User: How can a nanobody hold a surface that mixes greasy side chains, charges and a strand's backbone, when covering any polar group costs it its water? The target is a DUF3783 domain-containing protein from Bacillota.

Target sequence: MNAKLIIYRKEKIQNYESLKQLCLLMNIEIILLNEQMTQNKVKDILNKKIKKTKKNNLEAAVVVFSNVASLQMDQILSKLKNNSTLCLKAVVTATNYNWTFEKLVLHLLEEYQKNK

Starting nanobody: QVQLQESGGGLVQAGGSLRLSCAASGSTSSINAMGWYRQAPGKEREFVAGILRSGSTNYADSVKGRFTISRDNAKNTVYLQMNSLKPEDTAVYYCAVSNRNAGPEVLQYPGLYDYWGQGTQVTVSS

Here is the predicted structure of the unmutated complex.
Amino acid sequence: MNAKLIIYRKEKIQNYESLKQLCLLMNIEIILLNEQMTQNKVKDILNKKIKKTKKNNLEAAVVVFSNVASLQMDQILSKLKNNSTLCLKAVVTATNYNWTFEKLVLHLLEEYQKNK
Amino acid sequence: QVQLQESGGGLVQAGGSLRLSCAASGSTSSINAMGWYRQAPGKEREFVAGILRSGSTNYADSVKGRFTISRDNAKNTVYLQMNSLKPEDTAVYYCAVSNRNAGPEVLQYPGLYDYWGQGTQVTVSS
Repeated sequence: MNAKLIIYRKEKIQNYESLKQLCLLMNIEIILLNEQMTQNKVKDILNKKIKKTKKNNLEAAVVVFSNVASLQMDQILSKLKNNSTLCLKAVVTATNYNWTFEKLVLHLLEEYQKNK
Repeated sequence: QVQLQESGGGLVQAGGSLRLSCAASGSTSSINAMGWYRQAPGKEREFVAGILRSGSTNYADSVKGRFTISRDNAKNTVYLQMNSLKPEDTAVYYCAVSNRNAGPEVLQYPGLYDYWGQGTQVTVSS
């Protein structure tokens, strides 16, 4: 299975170009989402079967890790340490694989609000 | 800009209990994730347990049912209650914290954490 990162709002990720080069080096595919793709299921995004959906502007940058090895994960997380903008992070699980990306993000935002 | 002070380590007989504490000071208002890692001589550092400000937790399989992580948000302090200790639990235990937002499943990755303590020795004798 191929290692992948789903990234929503790359423009909010301060060192995105450095992250992109690291992923290229590690053979990790980046899948970029915009606001017209958020109602696709995570599984369909990972399989590159993305349809244009109703525009929905989610308020955070999001990075979702799929099949990324632990050492690669640590390196990517280190690249994200200096990001000043809210950046939600998740790992694909058997449960959230079947969720829409929007549902995943709303779930992460609920956790964030509880932590305020 | 965050300082961590660990306490509660020591020598204990197998089957015994210890409670570790880690108090965070400095710029603590944004601390979200708090966790414990351990490293035995000659081994790689490994995840033990993590907790988010919300109370959501994650545990390594090797400690589930025996260890309990908790936190006091008012004191910016994380605790690790270690019960039914085994010689295999002998290690230096490190506290770590992060201000980053993440789901509980990310707690196990050291790259999440921005600040680390100096560690406290736990020795479990048979």

Model: It has to cover the nonpolar parts while finding partners for the polar ones. In the starting design, CDR3 lies across a target helix and strand, while CDR1 and CDR2 meet the target's C-terminal end. Numbering runs sequentially along each chain, without an antibody scheme. All structures and binding outcomes here are predicted, not measured.

User: The first trial is Y109F, in CDR3, where the tyrosine rests against S70 and M73 of the target helix. Is the replacement predicted to weaken or strengthen the association?

Model: Weaken it, so the start remains the running best. The variant has no reliable modelled pose. Only a hydroxyl is removed, and it has no identified hydrogen bond, so the contacts leave this unexplained.

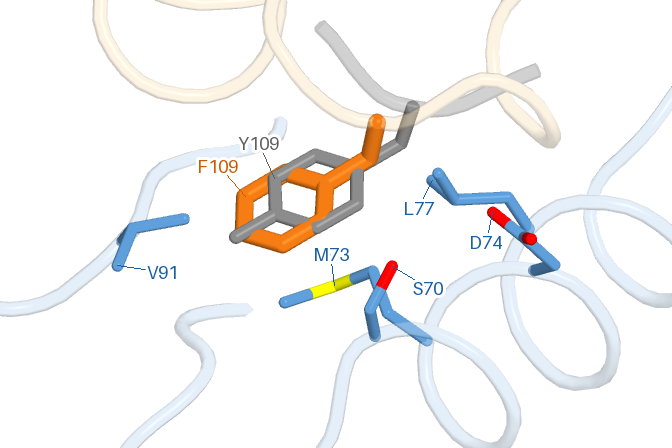
Y109F beside target S70 and M73, with the old side chain gray, the new one orange and target residues blue. Dashes in these pictures mark polar contacts in a single prediction; some don't hold up in repeat predictions, and the text doesn't count them.

User: Next are R53T and S54N together, in CDR2. Both old residues hydrogen-bond with target N115, and S54 also bonds to target E111 and touches K114. Is this variant expected to bind more tightly than the running best?

Model: No, less tightly, and its placement is uncertain. The pair may disturb the polar network at the target's tail, but neither replacement can be blamed alone.

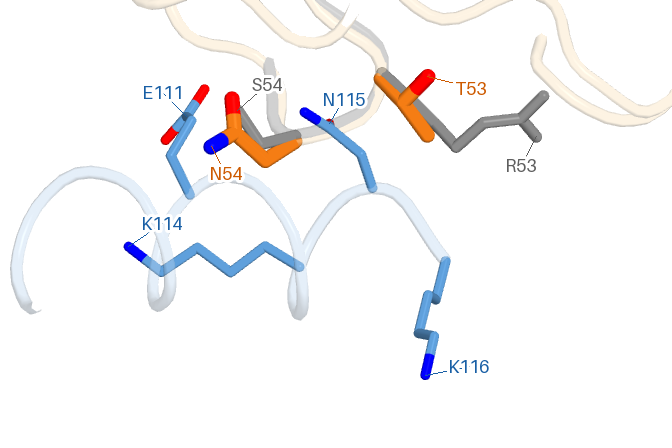
R53T and S54N, laid onto the earlier pose, near target E111, K114 and N115.

User: In CDR3, N101 touches target L86 and Y112, and V106 touches target L77 and A90. Would N101A with V106I tighten or loosen the modelled grip?

Model: Tighten it greatly, and both enter the running best. A101 sits against target L88 and Y112, and its backbone hydrogen-bonds with K89 on the strand. I106 keeps the valine's contacts and adds target F65, K89 and V91. A small residue may let the loop approach the strand, but this trial cannot divide the credit.

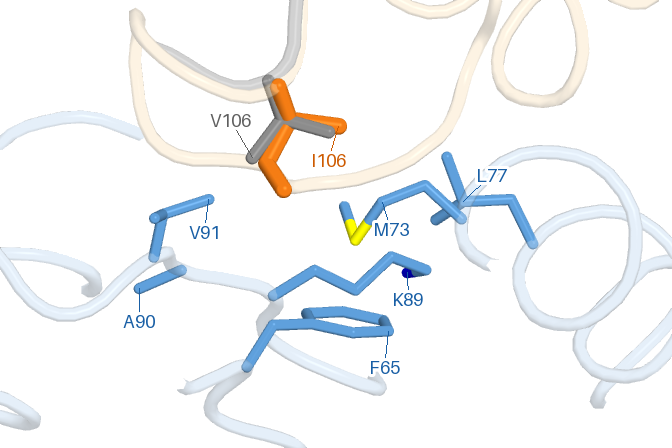
V106I among target F65, L77, K89, A90 and V91.

User: Is A101E, replacing that alanine beside target L88 and Y112, likely to harm binding?

Model: Yes, it is predicted to be very harmful, and no dependable pose emerges. Glutamate probably brings too much bulk and charge into a snug, largely nonpolar spot.

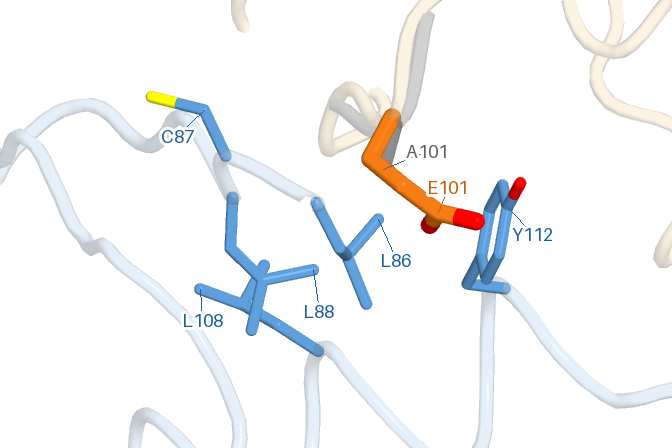
A101E, laid onto the earlier pose, near target L86, L88 and Y112.

User: Now I106L with L112E, both in CDR3. I106 lies among target F65, L77 and strand residues K89 to V91, while the binder's L112 only grazes L77. Does the predicted association weaken or strengthen?

Model: Neither, so the running best stands. L106 loses target F65 but keeps the other contacts. E112 forms a salt bridge with target K89, while the binder's R100 loses touch with that lysine. Gains and losses may cancel, or each may matter little.

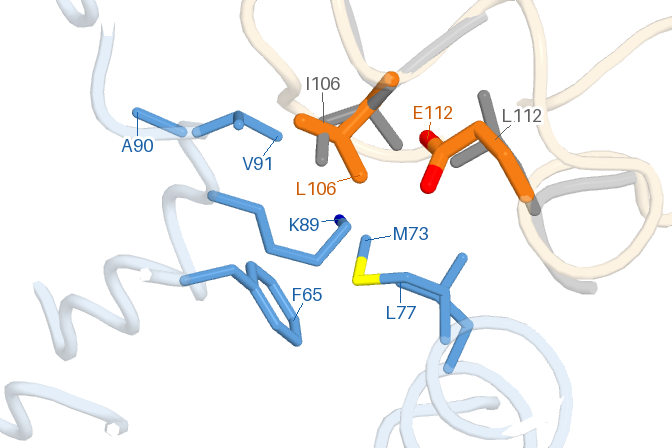
I106L and L112E near target F65, L77 and K89.

User: E105, in CDR3, lies against target V91 and T93. Does E105I bind more tightly than the running best in the predictions?

Model: No, far less tightly, with no trustworthy pose. Isoleucine might seem a natural neighbor for valine, and the contacts don't account for the loss. Perhaps this position needs a flexible side chain whose tip can stay in water.

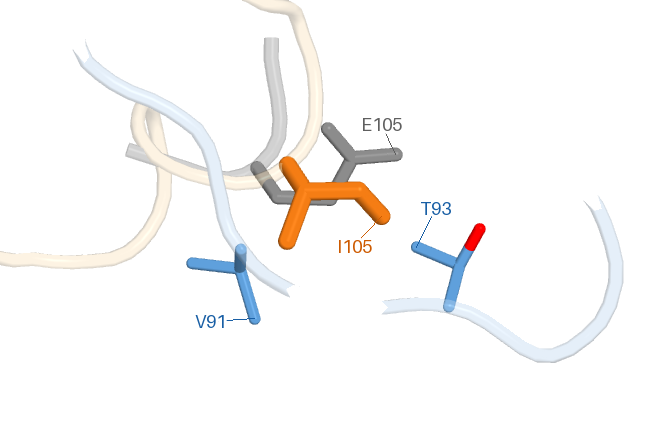
E105I beside target V91 and T93.

User: The backbone of G111, in CDR3, hydrogen-bonds to target D74. Would G111L be expected to tighten or loosen the grip?

Model: Loosen it sharply, leaving the binding mode unresolved. Glycine permits close approach and unusual backbone angles, so leucine could either crowd the target helix or distort the loop.

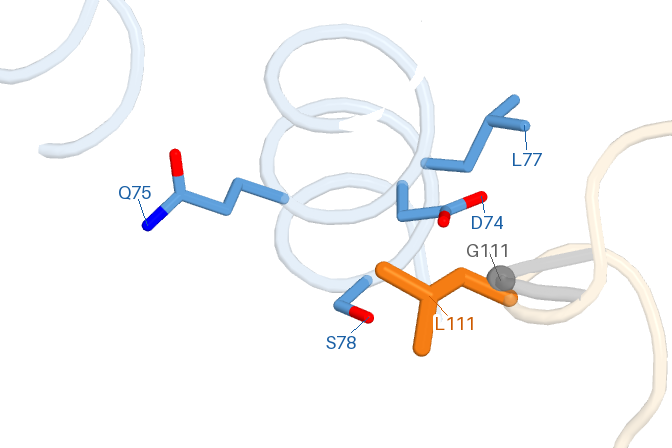
G111L, laid onto the earlier pose, near target D74, L77 and S78.

User: What about L112V, at the binder leucine that just brushes target L77? Is that likely to be harmful?

Model: Yes, severely so in the prediction, which settles on no convincing pose. So slight a contact can't explain it. Since glutamate was tolerated here alongside I106L, valine's branching next to the backbone may upset the shape of CDR3.

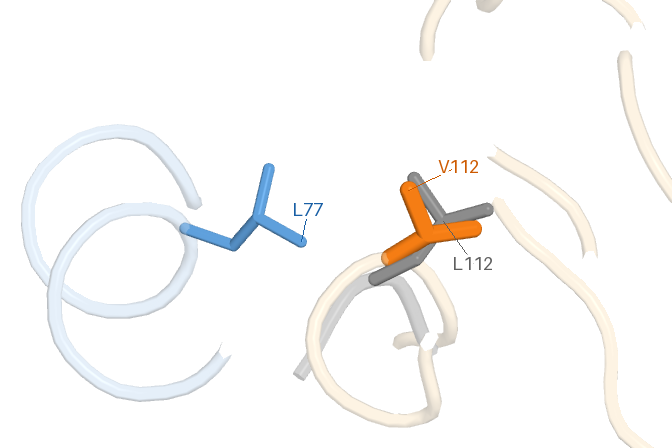
L112V beside target L77.

User: R100, in CDR3, hydrogen-bonds to the backbone of target L77 and lies along K81 and K89. Should R100W weaken or strengthen the computed association?

Model: Weaken it greatly. Tryptophan touches target L77, L80, K81 and K89, but the hydrogen bond to L77 goes. So do one of A101's bonds to target K89 and the contacts of binder N32 with target Y112 and binder I106 with target A90. The rigid ring seems to gain local packing by unsettling the rest of the interface.

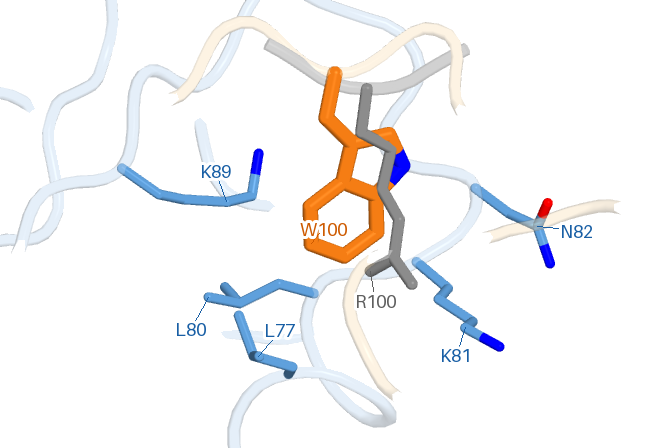
R100W among target L77, L80, K81 and K89.

User: Another trial pairs S54L with R100T. The serine bonds to target E111 and touches K114, and the arginine has the contacts just described. Is tighter binding than the running best predicted?

Model: No, weaker. L54 still touches target E111 and K114, but now bonds to E111 through its backbone. T100 hardly reaches target C87 and K89. Binder Y113 gains a backbone bond to target K81, while A101 again loses a bond to K89. Losing the serine hydroxyl or the arginine's reach could be responsible.

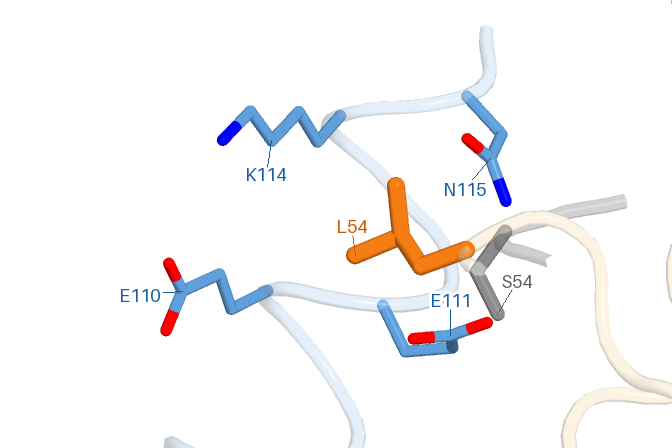
S54L near target E111, K114 and N115.

User: The binder's D114, late in CDR3, makes a salt bridge with target K81. Would D114I tighten or loosen the predicted grip?

Model: Loosen it considerably. Isoleucine makes only glancing contact with K81, and one bond from A101 to target K89 disappears. The charge pair probably helps anchor this end of the loop, which a hydrocarbon cannot do.

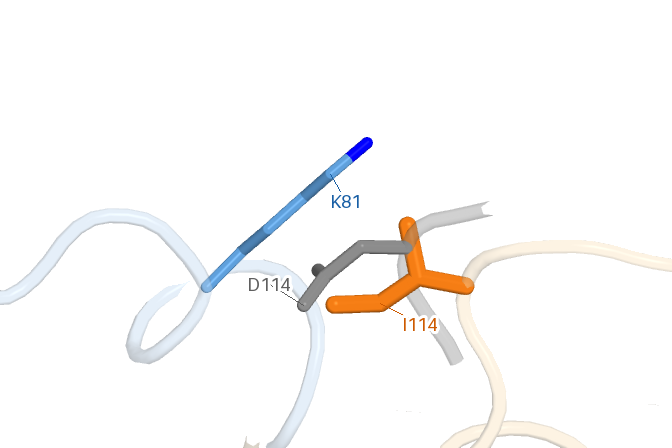
D114I beside target K81.

User: Is R100I likely to be harmful, replacing the arginine that bonds to target L77 and lies by K81 and K89?

Model: Yes, a clear loss is predicted. Isoleucine retains only K89, and the same contacts of binder N32, A101 and I106 vanish as with tryptophan. This suggests that the position wants a flexible side chain with a polar tip more than it wants grease.

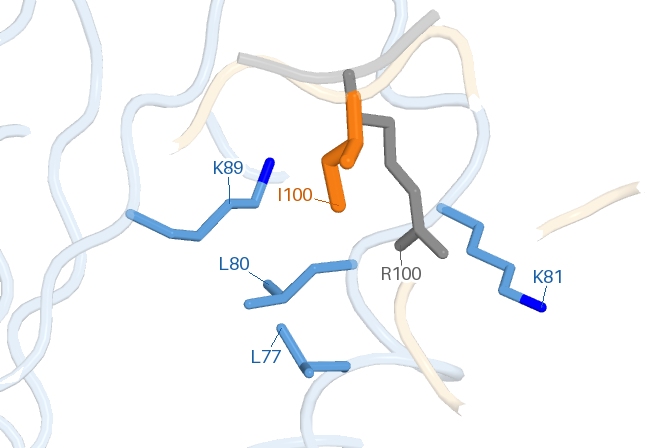
R100I near target L77, K81 and K89.

User: I106V restores the starting valine, where isoleucine touches target F65, L77, K89, A90 and V91. Does the modelled association weaken or strengthen?

Model: It strengthens, and this becomes the running best. Valine touches just L77 and A90, yet binder R53 and framework residue N73 gain hydrogen bonds to the target's tail at N115 and K116. The smaller side chain may let the whole nanobody settle better. N101A is now the only difference from the start, so it earns the credit for the earlier gain.

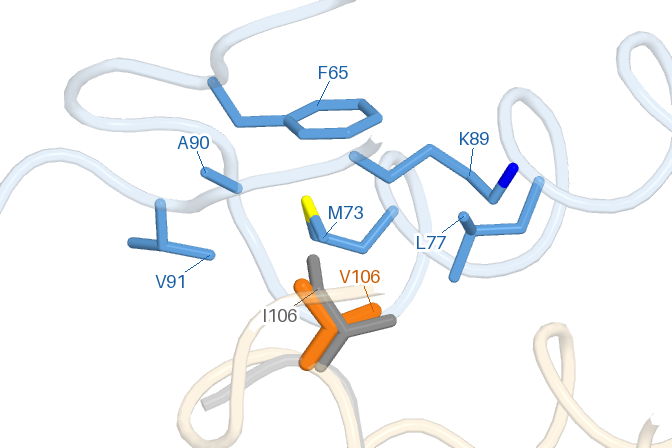
I106V among target F65, L77, A90 and V91.

User: Next, A101E is combined with P110K, also in CDR3. The alanine sits by target L88 and Y112 and bonds with K89, and the proline rests on target D74. Is this expected to bind more tightly than the running best?

Model: No, much less tightly. E101 touches target L86 and Y112, but loses L88 and the backbone-to-backbone bond with K89. K110 bonds to target D74 through its backbone, without a salt bridge. Some bonds to the target's tail also go. A101E was damaging alone and may suffice to explain this, leaving the effect of P110K unknown.

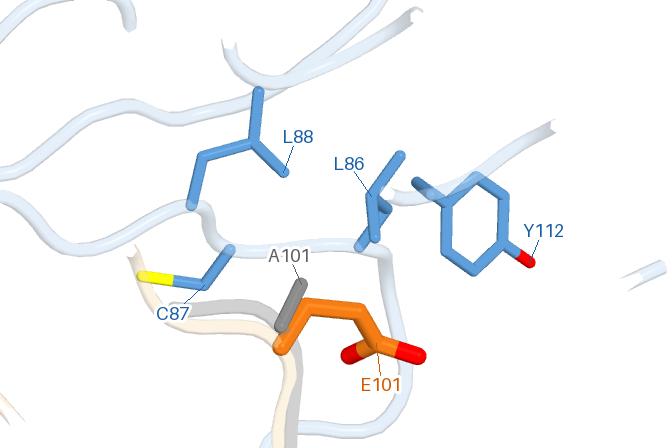
A101E near target L86, L88 and Y112.

User: A102, in CDR3, has only faint contact with target K89 and L108. Would A102E tighten or loosen the computed grip?

Model: Loosen it drastically, with no credible pose to inspect. A nearby lysine doesn't guarantee a salt bridge. Binder residues 101 and 103 both bond to the target strand, so there may be little room between them for a large, charged group.

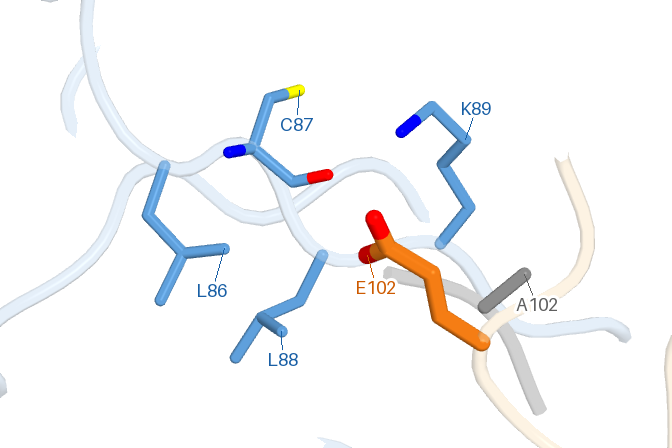
A102E near target L86, C87, L88 and K89.

User: R100E reverses the charge of the arginine that bonds to target L77 and lies along K81 and K89. Is it likely to harm binding?

Model: No, it is predicted to be beneficial, and it joins the running best. E100 still lies along both lysines, and now forms a salt bridge with target K89 and a hydrogen bond to the backbone of target N82. Binder Y109 gains contact with target L77, though binder N73 loses its bonds to the tail. Glutamate probably keeps a flexible polar arm here while turning repulsion from the lysines into attraction.

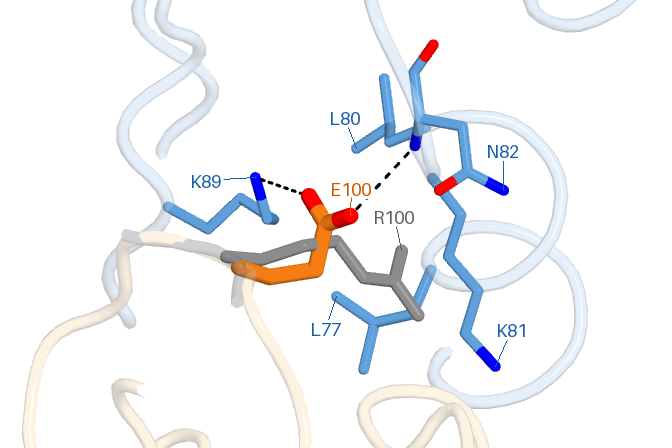
R100E near target K81, N82 and K89.

User: Which design is best overall, and what does this target want from a binder?

Model: The best carries R100E and N101A. It has a confidently modelled interface and is predicted to bind far better than the start.

Final sequence: QVQLQESGGGLVQAGGSLRLSCAASGSTSSINAMGWYRQAPGKEREFVAGILRSGSTNYADSVKGRFTISRDNAKNTVYLQMNSLKPEDTAVYYCAVSNEAAGPEVLQYPGLYDYWGQGTQVTVSS

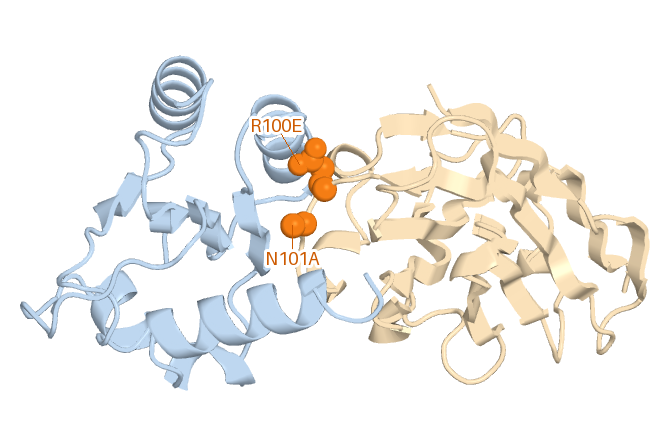
The final complex, with the target pale blue, the binder pale orange and side chains that differ from the start as orange spheres.

The predictions favor a CDR3 that runs close along the target strand, with A101 and G103 bonding to the backbone of target K89 and a small A102 between them. They favor acidic residues at binder positions 100 and 114, facing target K89 and K81, and a modest valine at 106 over target L77 and A90. Binder Y109, P110 and G111 cover the target helix, with tyrosine preferred to phenylalanine and glycine to leucine. Binder E105 and L112 are worth keeping, though their contacts don't show why. In CDR2, R53, S54 and S56 supply hydrogen bonds to target E111 and N115.

The predictions disfavor glutamate at binder positions 101 and 102, hydrophobic replacements at 100, 105 and 114, and valine at 112. Across this site, they favor close fit and well-placed charge over added bulk.